The target is cytochrome C from Pseudomonadota, possibly a single domain of that protein.

Target sequence: MANKTLLITALLCSCTFARAETDARQLVELPEMMQTHMMSNMRDHLQAINEIITYLADGNLDKAAVIAEQRLGMSSLDEHGASHMAGFMPEGMRNAGTEMHKAASRFALKAEEGELLPAYAMLKEITAACVACHAHYRIR

The starting design is an 81-residue minibinder with this sequence: MSELRRFTLEQRGRAMRHLRERYRAFRARGGLSPNPELRAMERAFLYGSDAEILAVYERLRERAESNPDAAETLEGLERVL

This is the structural model for those sequences.
Amino acid sequence: MANKTLLITALLCSCTFARAETDARQLVELPEMMQTHMMSNMRDHLQAINEIITYLADGNLDKAAVIAEQRLGMSSLDEHGASHMAGFMPEGMRNAGTEMHKAASRFALKAEEGELLPAYAMLKEITAACVACHAHYRIR
Amino acid sequence: MSELRRFTLEQRGRAMRHLRERYRAFRARGGLSPNPELRAMERAFLYGSDAEILAVYERLRERAESNPDAAETLEGLERVL
Repeated sequence: MANKTLLITALLCSCTFARAETDARQLVELPEMMQTHMMSNMRDHLQAINEIITYLADGNLDKAAVIAEQRLGMSSLDEHGASHMAGFMPEGMRNAGTEMHKAASRFALKAEEGELLPAYAMLKEITAACVACHAHYRIR
Repeated sequence: MSELRRFTLEQRGRAMRHLRERYRAFRARGGLSPNPELRAMERAFLYGSDAEILAVYERLRERAESNPDAAETLEGLERVL
């Protein structure tokens, strides 16, 4: 009886411990259609960042500004369904998302001023907001 | 307090889209906006408090009395806010 009880307890502890150690990020439970939409938004954000960097490397700050504002900026909020998804997100996740959109609009305004290093400095504010969310939250 | 309108994130987003589209139209034609409040409104919706937005909005309303571009800008904002 003691050996069987110890084996069962050890198995249960091992299973619990393994799950707790696999991912420390907070799971955000979204309806399936919102999860799909969020994953699509994340791929679009990565593509937008790549296009911004490409235009900056080519010295085309005006095109970089257009992509940033249209794809990531405050102008993109309706298209990404931000208000509908906000009700399902933790406050920290919402704040990081809002900061990413604001940072992208700040980048766009700065890039239109035509100086590369100041624009590049704003780009790091965009990616810092990405990191703030991705370091703490998962949707699956 | 009721006069200090709060602007939601979504309203700020719609306003930014409208203002940025107008600015890009002028820039694409090689010109500057003939309405100096356009850039001030962009900065207010992006950086500003609700009070700062309202202050620039009042200047836009005053400009709109004599400036057709400001009038169009104002009409567009009123449709999206």

The target's site is helical. It combines acidic residues (D62, E69, D78, E112, E113) with nonpolar ones (V66, M74, L77, L109) and the basic K102 and R106. All structures and effects here are predicted, and no binding measurements are involved. Each variant changes the binder and is compared with the baseline, the best design so far.

Problem: What does E42R, in the binder's second helix, do to the starting design?

Solution: The variant is inferior by the score. E42 only brushes target L109, whereas arginine rests against it and forms a salt bridge with target E112. However, binder R20 loses its own bridge to E112, and binder R27 its hydrogen bond to that residue's backbone. The arginines may be competing for one partner.

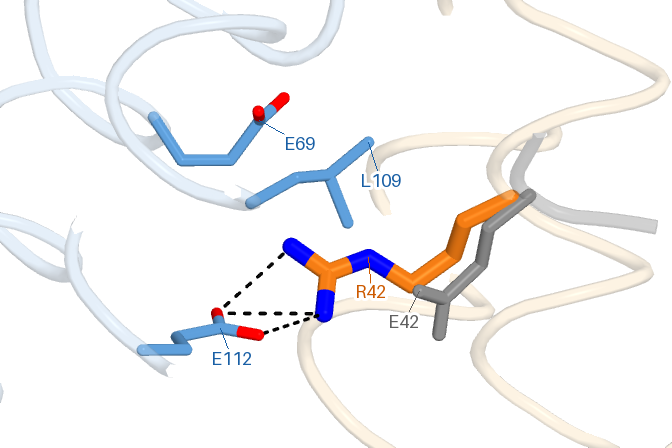
E42R beside target E69, L109 and E112, with the old side chain gray, the new one orange and the target's residues blue. Throughout, dashed lines are the polar contacts of just the one model drawn; only those that persist from model to model count as bonds in the text.

Problem: How do L9I and R27F, both in the first helix, fare together?

Solution: By the score they are far inferior, and the binder cannot be placed reliably. In the baseline, L9 nestles against target M74, L77 and T98, while R27 pairs with target D62 and bonds to the backbone of E112. Isoleucine alters the fit and phenylalanine removes the charge, so either could be responsible.

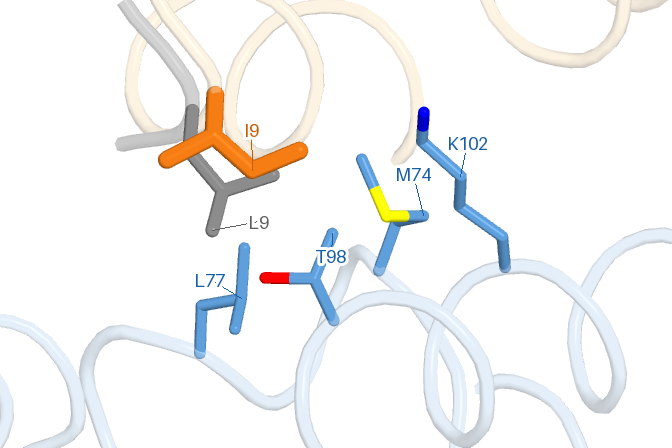
L9I with target M74, L77, T98 and K102.

Problem: What follows from R14S and R24K in the first helix?

Solution: The score marks this variant as inferior. R14 lies against target D78 and R24 against target V66, but their replacements only graze those partners. Lysine keeps the charge, so lost reach or contact surface may matter here.

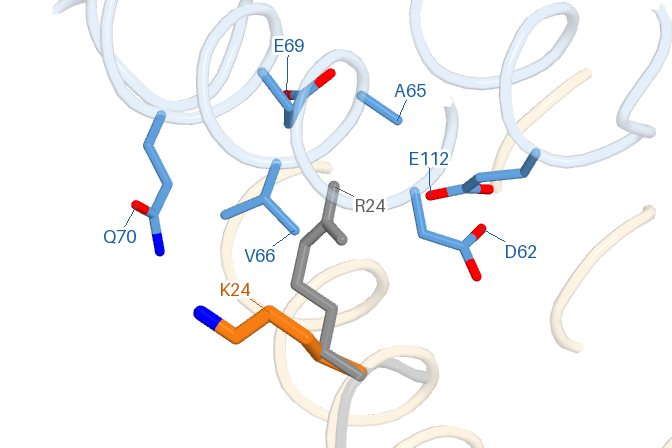
R24K near target D62, V66 and Q70.

Problem: What is the effect of T8S, in a binder loop?

Solution: The score is essentially unchanged, and the baseline stays. Neither threonine nor serine touches the target consistently, so the missing methyl group seems unimportant.

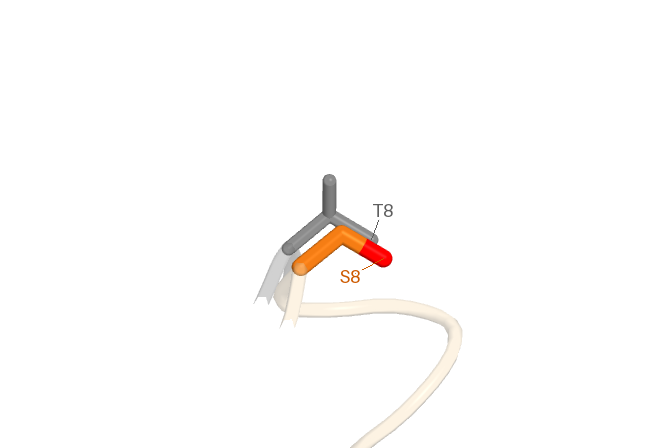
T8S, with no target residue close enough to draw.

Problem: How does R17I in the first helix combine with E42S in the second?

Solution: The result is far inferior by the score. R17 hydrogen-bonds with target S75 and forms a salt bridge with target D78, while isoleucine merely leans on S75. Serine at 42 meets target L109, but binder R39 trades target E112 for E113 and sits near the like-charged target K110. Losing R17's polar bonds is a plausible cause, though it is not tested alone.

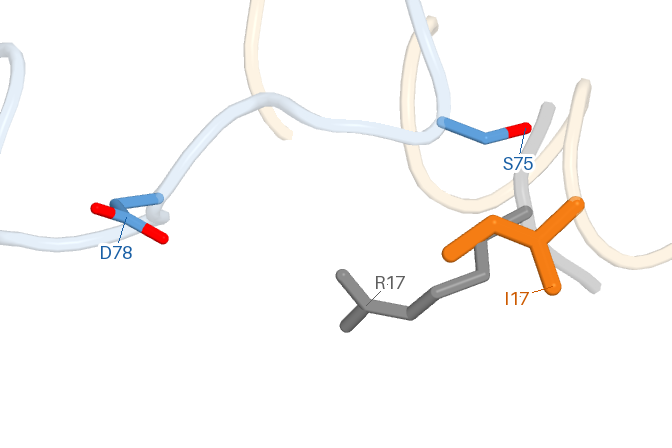
R17I with target S75 and D78.

Problem: What happens with R14H and M16N in the first helix?

Solution: This pair scores as inferior. Histidine adds a hydrogen bond to target D78, and asparagine adds one to target E69 while keeping methionine's contact with target M74. Meanwhile binder L9 leaves target T98, and binder L46 leaves target K102. The new bonds apparently do not repay the lost packing.

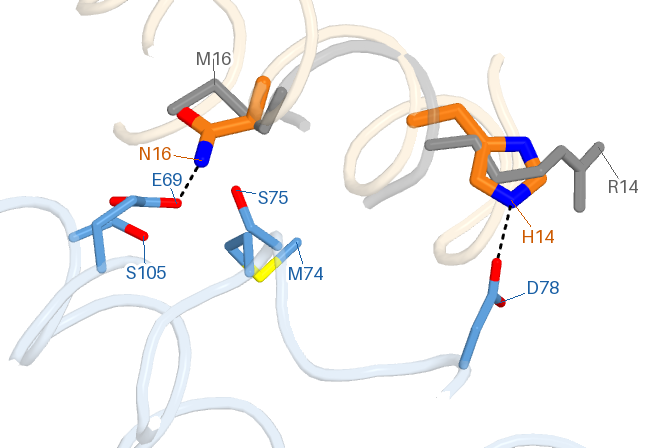
M16N and R14H near target E69, M74 and D78.

Problem: How does the design respond to E10S and M16F in the first helix?

Solution: It comes out inferior by the score. E10 rests on target S83, which serine hardly reaches. Phenylalanine extends methionine's contact with target M74 to E69 and S105, yet binder R27 and R39 lose bonds to target E112, and binder L46 slips off target L109. The ring may displace the binder, but serine could also contribute.

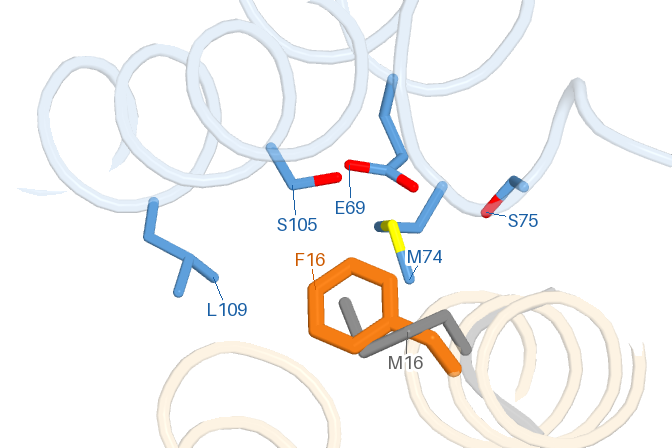
M16F among target E69, M74 and S105.

Problem: What comes of Y23W with R24K, neighbors in the first helix?

Solution: The variant is inferior to the baseline by the score. Tryptophan keeps tyrosine's contact with target E112 and adds a hydrogen bond, while lysine again loosens the contact with target V66. Both variants carrying R24K fall behind, which casts suspicion on it without isolating it.

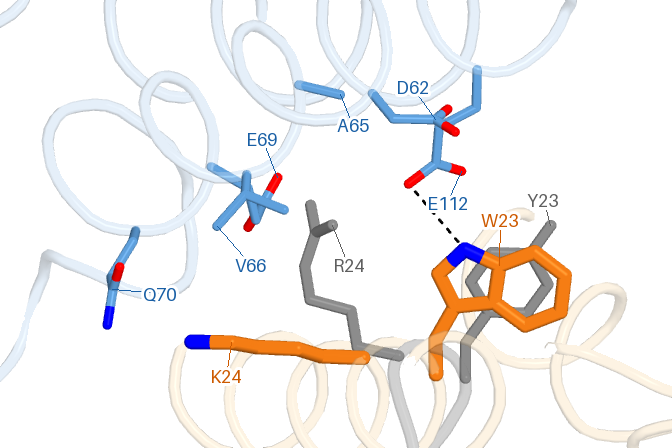
R24K and Y23W near target V66, Q70 and E112.

Problem: What does R27L do by itself in the first helix?

Solution: The score rates it inferior. Arginine spans target D62 and the backbone of target E112, whereas leucine makes no lasting contact. This position appears to need a long, positive hydrogen-bond donor.

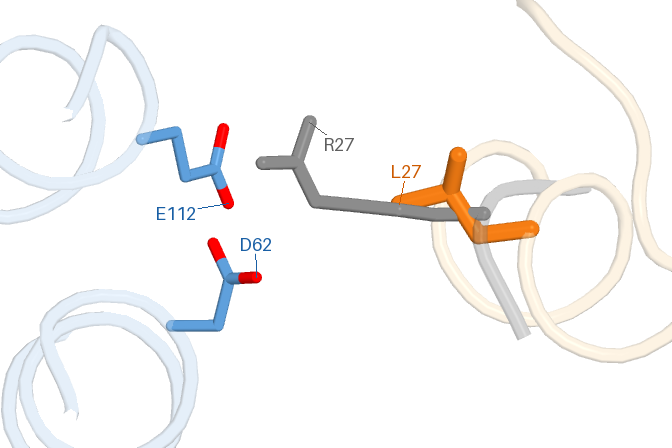
R27L with target D62 and E112.

Problem: How do L9P and Y23R fare in the first helix?

Solution: They are far inferior by the score, with no dependable bound arrangement. Proline replaces the leucine lying against target M74, L77 and T98, and may disturb the helix. Arginine removes the ring that covers target E112. Their effects cannot be separated.

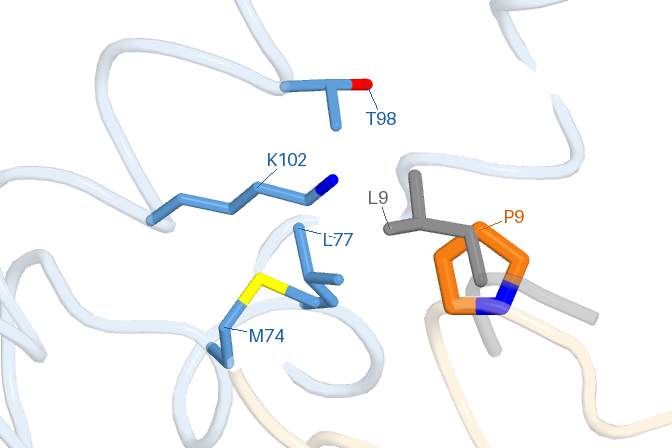
L9P with target M74, L77, T98 and K102.

Problem: What is the effect of R39E in the second helix?

Solution: This single change makes the design far inferior by the score, and its position on the target becomes uncertain. R39 forms a salt bridge with target E112. Glutamate probably turns that attraction into repulsion, with the acidic target E113 also nearby.

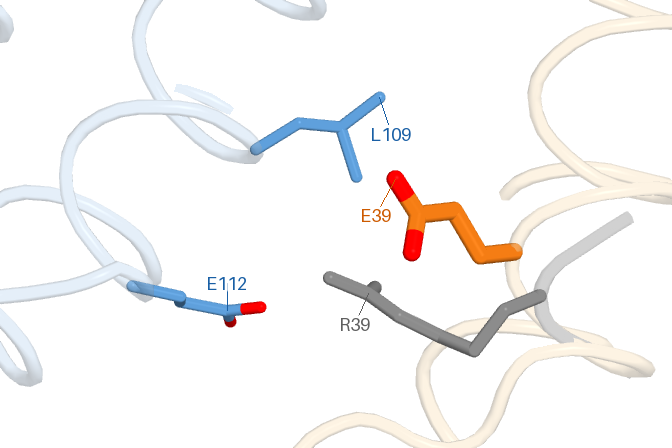
R39E with target L109 and E112.

Problem: What follows from E10L and R20H in the first helix?

Solution: The variant is superior by the score and becomes the baseline. Leucine keeps glutamate's contact with target S83 and adds nonpolar contact with target L77. Histidine stays against target E69, exchanging arginine's salt bridge to target E112 for a hydrogen bond. Binder R14 and R24 also gain bridges to target D78 and D62, respectively. Both changes carry forward, and neither can be credited alone.

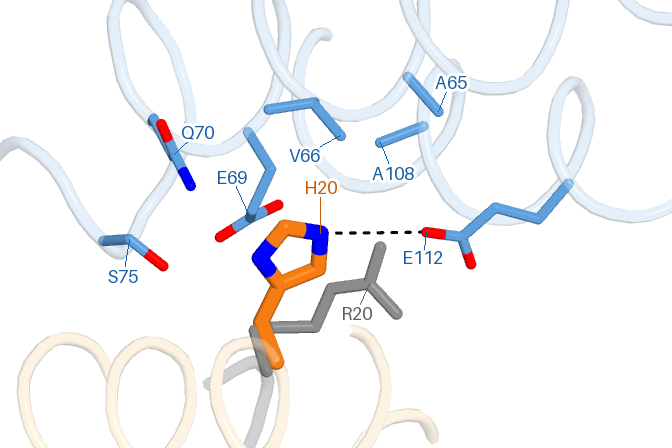
R20H near target V66, E69, Q70 and E112.

Problem: What does E42R do in the design carrying L10 and H20?

Solution: Here it is far superior by the score, and it joins the baseline. As before, arginine turns a glancing touch on target L109 into firm contact and pairs with target E112. Binder H20 releases E112 and settles against target V66 and Q70, while binder S33 bonds to the E112 backbone. Binder R27 loses its bond to that backbone, and binder R24 its bridge to target D62.

The same change thus has opposite outcomes in different settings. A likely reason is that R42 no longer competes with R20, although L10 also differs between them.

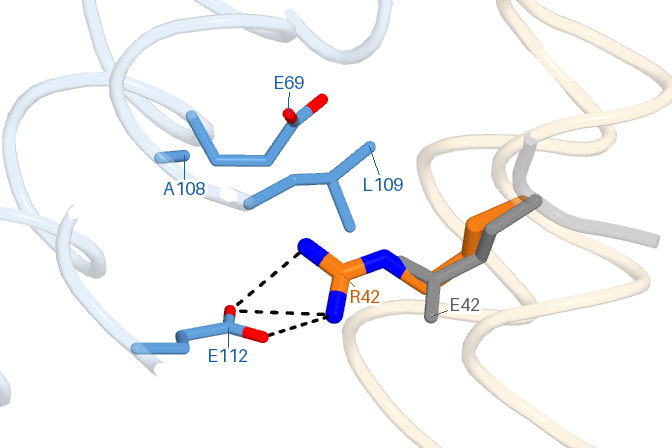
E42R with target E69, A108, L109 and E112.

Problem: How do G13Q and R14Y, adjacent in the first helix, affect this baseline?

Solution: The score places the variant as far inferior. Glutamine presses against target M74 and L77, which glycine only skims, but tyrosine gives up R14's salt bridge to target D78. Binder R17 also loses its backbone hydrogen bond to target S75. Crowding at 13, lost charge at 14, or both may be responsible.

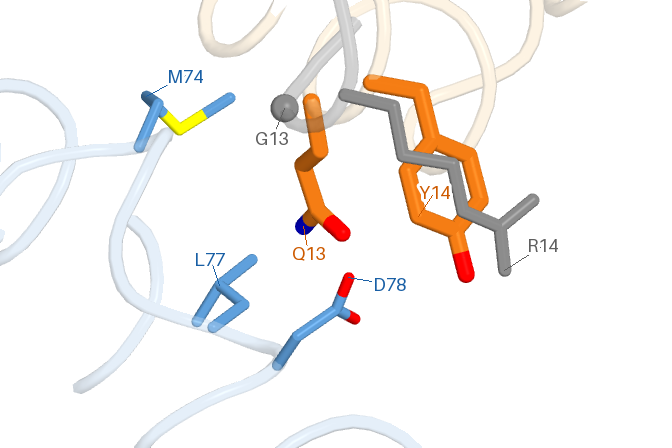
G13Q and R14Y with target M74, L77 and D78.

Problem: What happens with R42Y in the second helix?

Solution: Tyrosine is inferior by the score. It keeps the contact with target L109 and hydrogen-bonds to target E69 and the backbone of S105, but forfeits the salt bridge to target E112. Binder S33 and R39 also lose bonds to the target's backbone. With H20 present, a positive charge seems more useful here than tyrosine's hydrogen bonds.

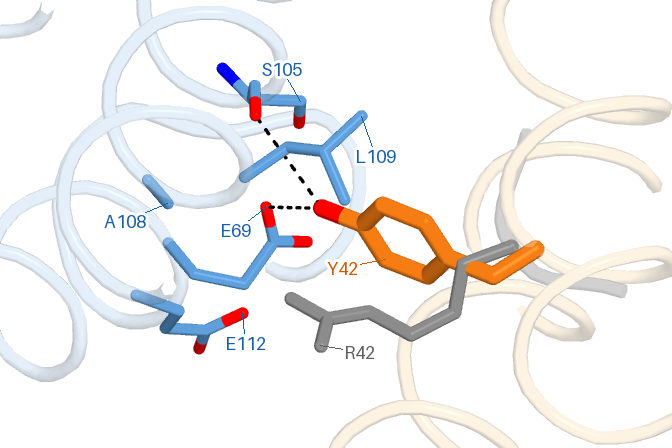
R42Y with target E69, S105, L109 and E112.

Problem: What does E37S do in the second helix?

Solution: By the score it is about level with the baseline, and it is not carried forward. Neither side chain holds a contact with the target, which probably explains the indifference.

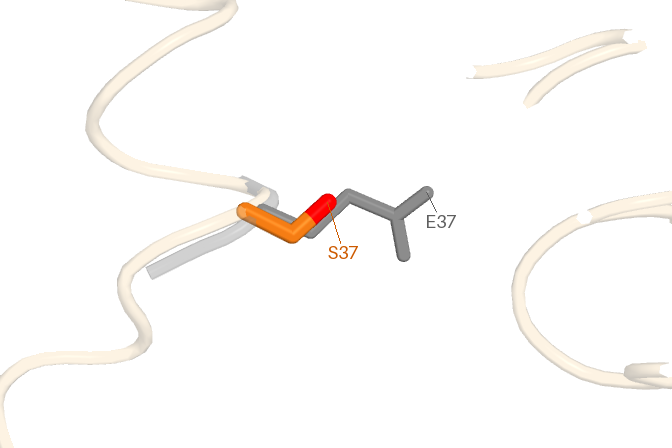
E37S, with no target residue near enough to show.

The best design overall carries E10L, R20H and E42R. It is far superior to the start by the score, and its interface is predicted with confidence.

Final sequence: MSELRRFTLLQRGRAMRHLHERYRAFRARGGLSPNPELRAMRRAFLYGSDAEILAVYERLRERAESNPDAAETLEGLERVL

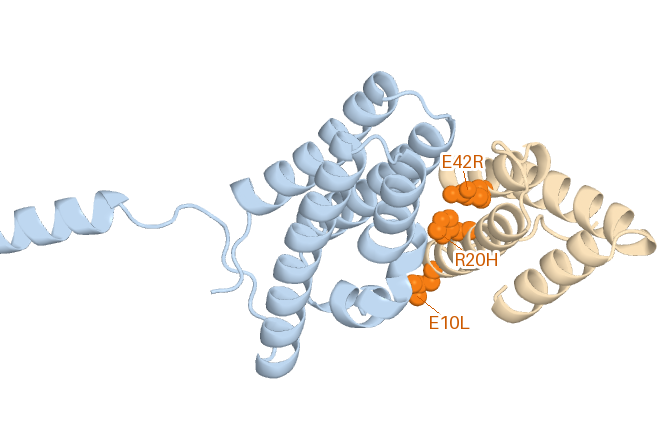
The final complex, with the target pale blue, the binder pale orange and the side chains that differ from the start as orange spheres.

The predictions favor a binder that meets the target's acidic residues with well-spaced arginines: R14 at D78, R27 at D62, R39 at E113 and R42 at E112. R42 is favored in the design with L10 and H20, where the compact histidine lies against target V66, E69 and Q70.

Around these, the favored design keeps nonpolar L9 and M16 against target M74, L10 by target S83, and a small G13. Binder R17 meets target S75, R24 meets V66, and Y23 and S33 meet E112, while binder L46 and Y47 lie against target R106. These roles rest on modelled contacts or paired changes, so they are less certain. Positions 8 and 37 tolerate serine.

The predictions argue against an acid at 39, a nonpolar residue at 27, tyrosine in place of R42, and adding R42 to the start with its R20. Replacing L9, G13, R14, M16, R17, Y23 or R24 also looks risky, though each is tested only alongside another change. A new contact is no guarantee of a better predicted design, especially when established ones are lost.